# Nanobody mutations against a DUF4365 domain-containing protein

The target is a DUF4365 domain-containing protein from Actinomycetes.

Target sequence: MAADDYLLKSPDAGRMGKAAELLVAATCILQSRARINVSTSIIDDEGVDLVFHLREHAATLAVQVKARMSDGLVVKRQRFQANVRNSSFYPRRDLDMLFVYVDVTRGSIAQSWLVPSPDFEANTTVSAKGRRVFSASMSEGSHDKWSEYRLTEGELAPRVVQRLESGDL

Starting nanobody, numbered sequentially along the chain: QVQLQESGGGLVQAGGSLRLSCAASGSISSISIWTWYRQAPGKQREWVATMYSDGLEVYASSVEGRFTLSRDNAKNTVYLQMNSLKPEDTAVYYCNLLGPRRKYWGQGTQVTVSS

All structures here are computed, and each mutation's effect is inferred from those predictions rather than measured.

## L98T and R102G

This pair of CDR3 mutations is predicted to weaken binding, so the starting design remains the template. Nanobody Leu98 lies against Pro158, Arg159 and Gln162 on a target helix, while Arg102 only grazes Arg159. The shorter, more polar threonine may cover that surface poorly, but the variant cannot be docked reliably and either mutation could be responsible.

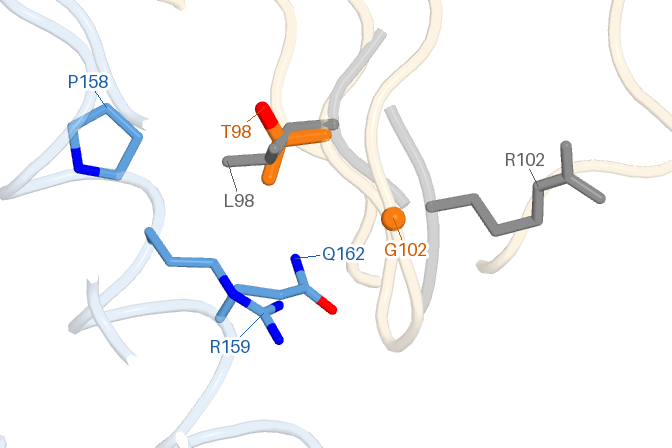
L98T and R102G near target Pro158, Arg159 and Gln162, with old side chains gray, new ones orange and target residues blue. These views use one predicted model apiece and draw its polar contacts as dashes; the text counts only contacts that most of the models share.

## I31D and L98Q

Predicted binding is sharply reduced, and the template stays. Ile31 in CDR1 rests on target Gln162, Glu165 and Ser166, so an aspartate there would put a negative charge beside a glutamate. Gln98 also makes a second hydrophobic contact polar. Both explanations are inferences, since no dependable complex emerges.

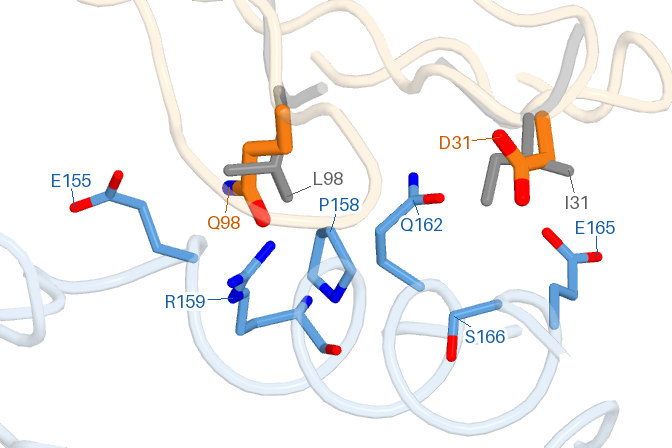
L98Q and I31D with target Glu155, Pro158, Arg159, Gln162, Glu165 and Ser166.

## I31T and R101Y

Together these are computed to be unfavorable and are dropped. The variant's placement is uncertain. Arg101 in CDR3 has no consistent target contact to lose, so reduced packing from the smaller Thr31 is a plausible cause, though a bulky Tyr101 could also disturb its loop.

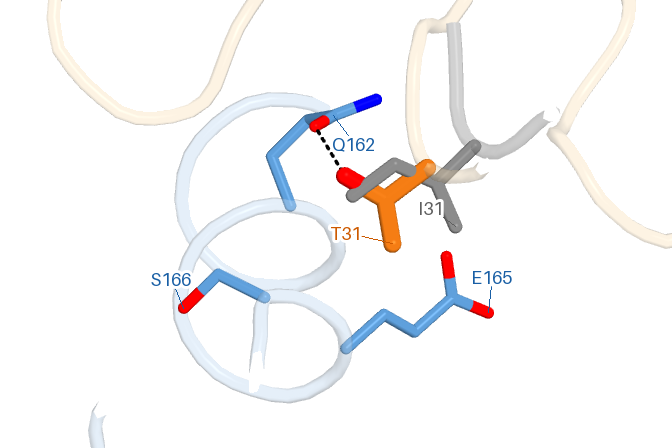
I31T beside target Gln162, Glu165 and Ser166.

## L98M and G99S

Predicted binding is improved, and this variant becomes the template. Met98 keeps leucine's contacts with target Pro158, Arg159 and Gln162, including the hydrogen bond from its own backbone to Gln162, and also reaches Glu155. A long, flexible, nonpolar side chain may follow the helix more closely. At nanobody position 99, the backbone hydrogen bond switches from Gln162 to Arg159. The two contributions cannot be separated.

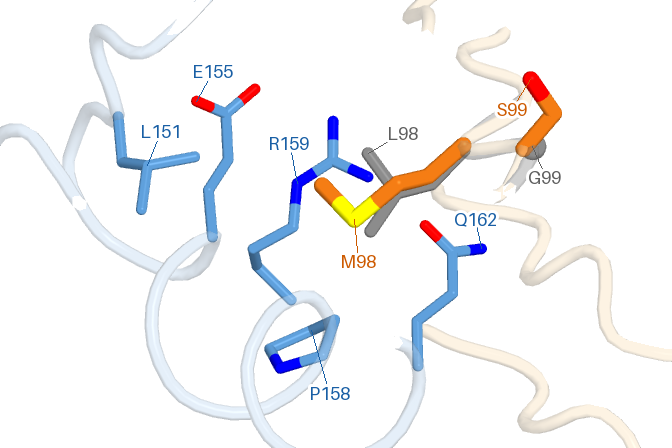
L98M and G99S with target Leu151, Glu155, Pro158, Arg159 and Gln162.

## V58T and S99G

These leave predicted binding essentially unchanged, so the template is kept. Val58 in CDR2 packs against target Arg33, whereas Thr58 only brushes Arg33 and Gln31. Gly99 returns its backbone hydrogen bond to Gln162, and nanobody Tyr52 loses contact with target Ser32. Serine at 99 appears dispensable, unless the two effects cancel.

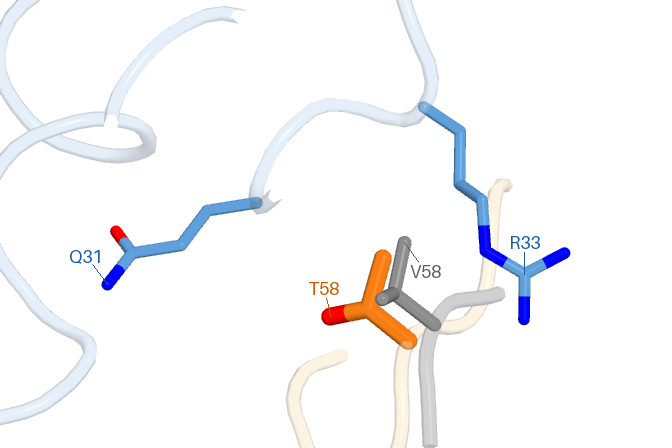
V58T next to target Gln31 and Arg33.

## I31L

Predicted binding is about the same, and the template retains Ile31. Leucine preserves the backbone hydrogen bond to target Gln162 and the contact with Ser166, but no longer packs against Gln162 or Glu165. Nanobody Ser99 also loses its bond to Arg159. The site seems to accept a similarly sized aliphatic residue even with a looser fit.

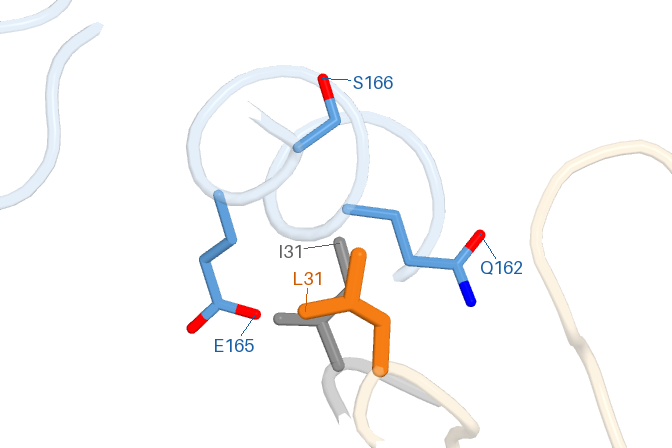
I31L alongside target Gln162, Glu165 and Ser166.

## P100N and K103E

This CDR3 combination is predicted to destabilize the complex severely and is discarded. Lys103 forms a salt bridge with target Glu155 and a hydrogen bond to the backbone of Arg150. Glutamate could make neither and would probably repel Glu155. Pro100 has only glancing contacts, but replacing it may loosen the loop. No reliable binding mode is found to test either idea.

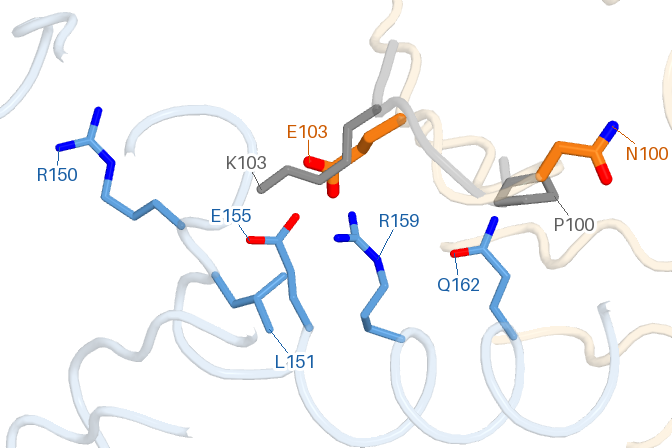
K103E and P100N with target Arg150, Leu151, Glu155, Arg159 and Gln162.

## I33Q and S53D

The pair is computed to be strongly unfavorable, leaving the template in place. Ile33 in CDR1 covers target Pro158 and Val161, a nonpolar patch ill suited to an amide. Ser53 in CDR2 hydrogen-bonds to Glu165, where aspartate would bring like charges together. Either mismatch might explain why the variant has no trustworthy docked structure.

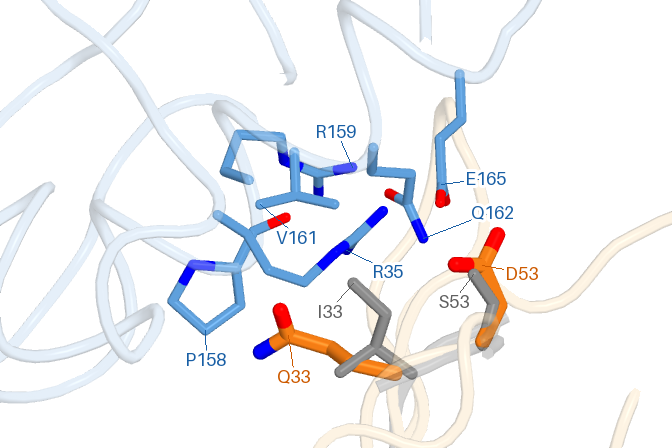
S53D and I33Q laid onto the template's pose, with target Arg35, Pro158, Val161 and Glu165 among the residues drawn.

## S53G and V58K

Here predicted binding is greatly reduced, and neither mutation is kept. Gly53 lacks the hydroxyl that bonds to target Glu165, and Lys58 would place a positive charge near target Arg33. With the variant's position unresolved, the lost bond and the repulsion are both only possibilities.

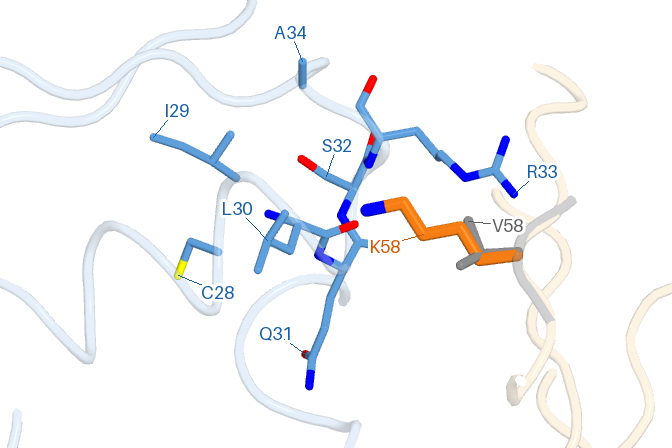
V58K laid onto the template's pose, near target residues including Gln31, Ser32 and Arg33.

## I33V and V58Q

These mutations are predicted to diminish binding and are not adopted. Gln58 still lies against target Arg33, but Val33, one carbon shorter than isoleucine, gives up Val161 and only skims Pro158 and Gln162. Nanobody Ile31 also loses Glu165. The contacts suggest that position 33 needs more bulk, although its effect is not isolated.

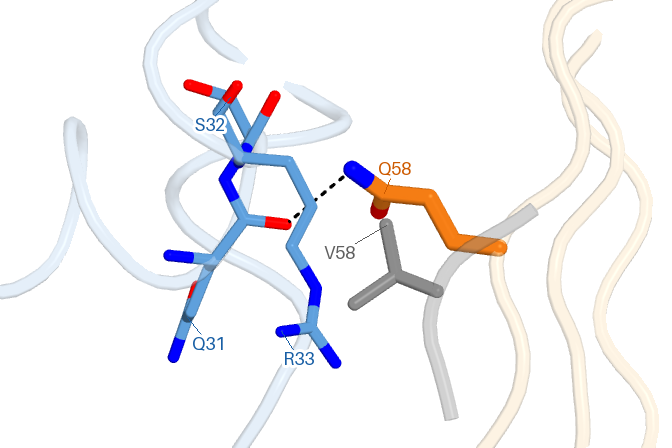
V58Q beside target Gln31, Ser32 and Arg33.

## I31H and Y52F

The variant is predicted to weaken binding, so the template stands. His31 retains the backbone hydrogen bond to target Gln162 but packs only against Glu165. In CDR2, Phe52 still covers Pro158 and Val161, yet loses tyrosine's contact with Ser32 and its hydrogen bond to the backbone of target Gln31. Both sites give something up, and the cost cannot be assigned to one.

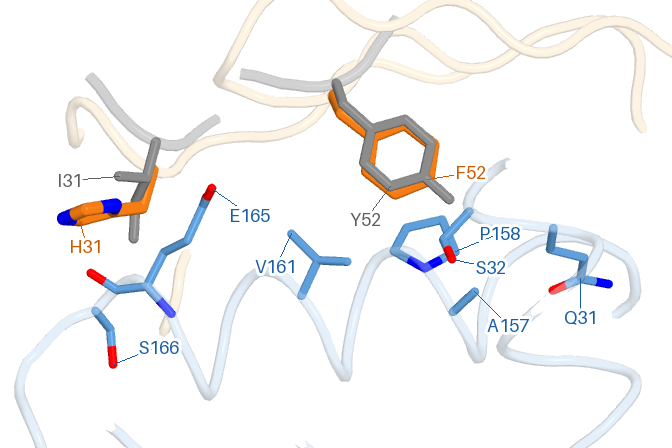
Y52F and I31H with target residues including Gln31, Ser32, Pro158, Val161, Glu165 and Ser166.

## M98L and R102G

Predicted binding is reduced, and Met98 and Arg102 stay in the template. Leu98 lacks methionine's contact with target Glu155 and the backbone bond to Gln162, while Gly102 loses a faint contact with Arg159. Ser99's bond to Arg159 also goes, though framework Arg45 gains one to target Thr152. This fits a preference for methionine, but R102G is now in two weaker variants and may be costly itself.

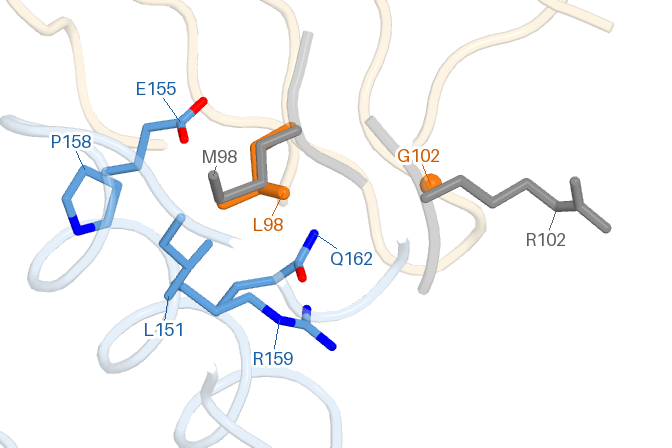
M98L and R102G with target Leu151, Glu155, Pro158, Arg159 and Gln162.

## P100L and R101A

This double mutation is computed to be unfavorable and is set aside. Both positions make only marginal contact before and after, and the main changes lie elsewhere. Nanobody Ile31 and Met98 lose their backbone bonds to target Gln162, and Ile31 leaves Ser166. In exchange, Ile33 meets Gln162, and Asn96 and Trp105 meet Glu155. Losing the rigid proline may reshape CDR3 and shift the interface.

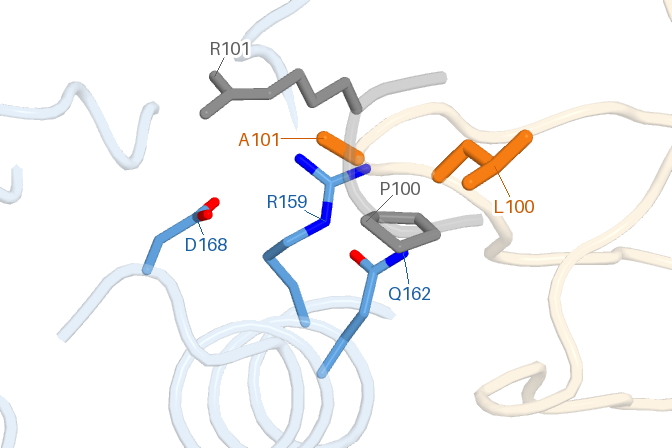
R101A and P100L near target Arg159, Gln162 and Asp168.

## V58N and P100D

The combination is predicted to destabilize the complex, and the template is retained. Asn58 trades packing on target Arg33 for contact with Gln31, including a hydrogen bond to its backbone. Asp100 hardly reaches Gln162, and the backbone bonds from nanobody Ile31 to Gln162 and Ser99 to Arg159 disappear. Again, replacing Pro100 coincides with lost bonds along the helix.

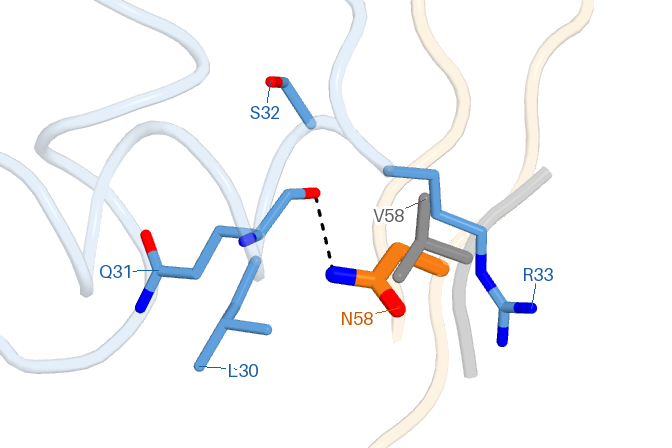
V58N with target Leu30, Gln31, Ser32 and Arg33.

## I33F

This single mutation is predicted to strengthen binding and gives the new template. Where isoleucine touches target Pro158 and Val161, the phenyl ring spans Glu155, Pro158, Arg159 and Gln162, taking over the first two from Met98. Nanobody Tyr37 gains a hydrogen bond to Thr152, and Thr50 bonds to the Gly154 backbone and touches Pro158. A salt bridge from nanobody Glu64 to target Arg33 is lost. The likely benefit is a broad ring lying across proline and the aliphatic parts of its neighbors.

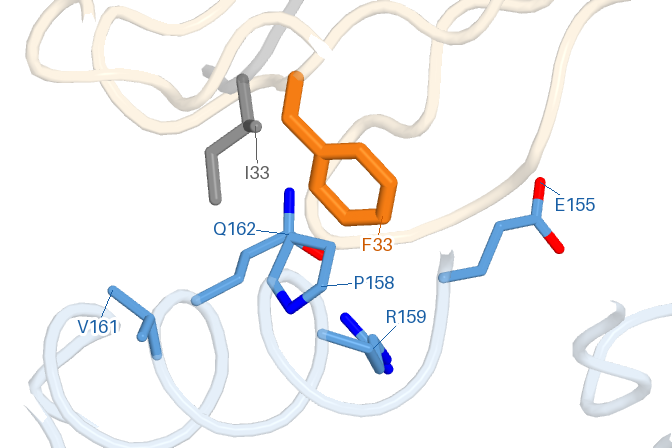
I33F against target Glu155, Pro158, Arg159, Val161 and Gln162.

## Y52S and R101K

These two are predicted to boost binding, and both enter the template. Ser52 keeps contact with target Pro158 but gives up tyrosine's interactions with Gln31 and Ser32. Lys101 makes no persistent contact, where arginine grazed Glu148.

Nearby, nanobody Thr35 gains packing and a hydrogen bond with Glu155, and Trp47 meets Thr152. Tyr37 loses its bond to Thr152 and its packing on Glu155, and Arg45 loses a salt bridge with Glu140. These exchanges do not clearly explain the gain. A smaller residue at 52 may let the Phe33 interface settle, but neither mutation is tested alone.

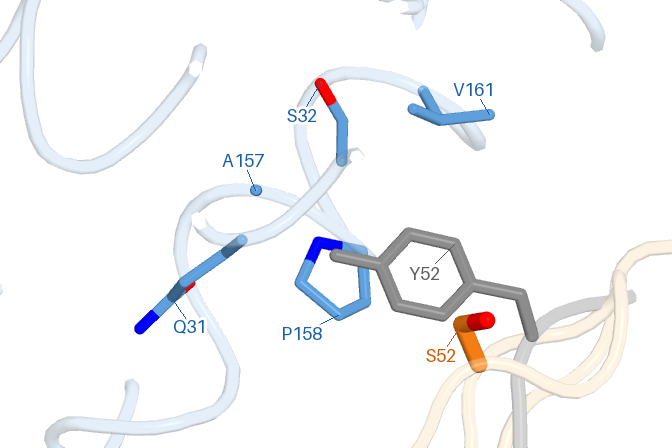
Y52S with target Gln31, Ser32, Ala157, Pro158 and Val161.

## T50S and S52N

This CDR2 pair is predicted to weaken binding substantially and is not kept. Ser50 replaces threonine's packing on target Gly154 with a hydrogen bond to its backbone, and Asn52 still touches Pro158. Nanobody Val58 loses contact with Gly154, while Arg45 regains its salt bridge with Glu140. Poorer packing around Gly154 may contribute, but the contacts do not account for so large a drop.

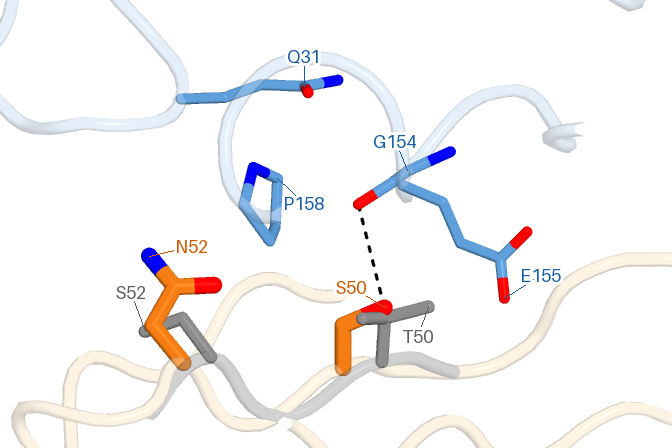
T50S and S52N near target Gln31, Gly154, Glu155 and Pro158.

## What the predictions favor

The best design carries I33F, Y52S, L98M, G99S and R101K. It has a confidently modelled interface and much better predicted binding than the start.

Final nanobody: QVQLQESGGGLVQAGGSLRLSCAASGSISSISFWTWYRQAPGKQREWVATMSSDGLEVYASSVEGRFTLSRDNAKNTVYLQMNSLKPEDTAVYYCNLMSPKRKYWGQGTQVTVSS

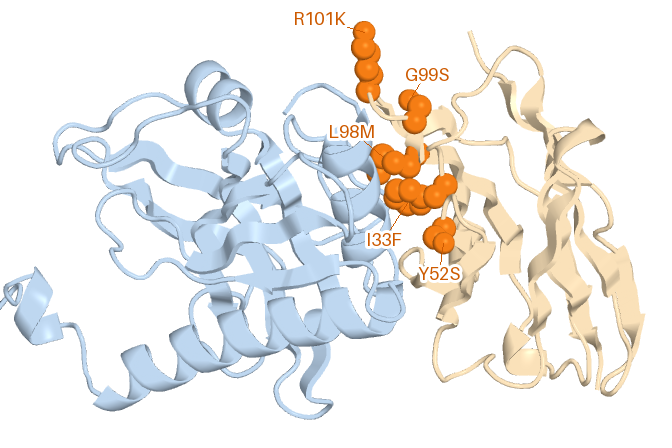
The final complex, with the target pale blue, the nanobody pale orange and side chains that differ from the start as orange spheres.

The predictions favor nonpolar bulk along the target helix from Glu155 to Ser166. Phenylalanine at nanobody position 33 is the only improvement traced to one mutation. Isoleucine or leucine suits position 31, and Met98 sits beside it on the helix, with the backbones of both 31 and 98 bonding to Gln162. Pro100 seems worth keeping, probably for loop shape, as every variant replacing it fares worse.

Around this core, nanobody Thr35 and Tyr37 offer hydroxyls to target Glu155, while Trp47, Thr50 and Val58 cover Gly154. Nanobody Asp54 pairs with target Arg35, and Lys103 ends up bonding to the backbone at target Ser147 and Arg150. Several of these positions are never varied, so their support is only structural. Position 52 does well with a small serine in the company of Phe33 and Lys101.

The predictions argue against small or polar replacements at nanobody positions 31, 33 and 98, and against trimming Thr50 while enlarging Ser52. They also disfavor like charges across the interface: acids at 31 or 53 near Glu165, glutamate at 103 near Glu155, and lysine at 58 near Arg33. Each of those warnings comes from paired mutations, so it is less certain than the preference for Phe33.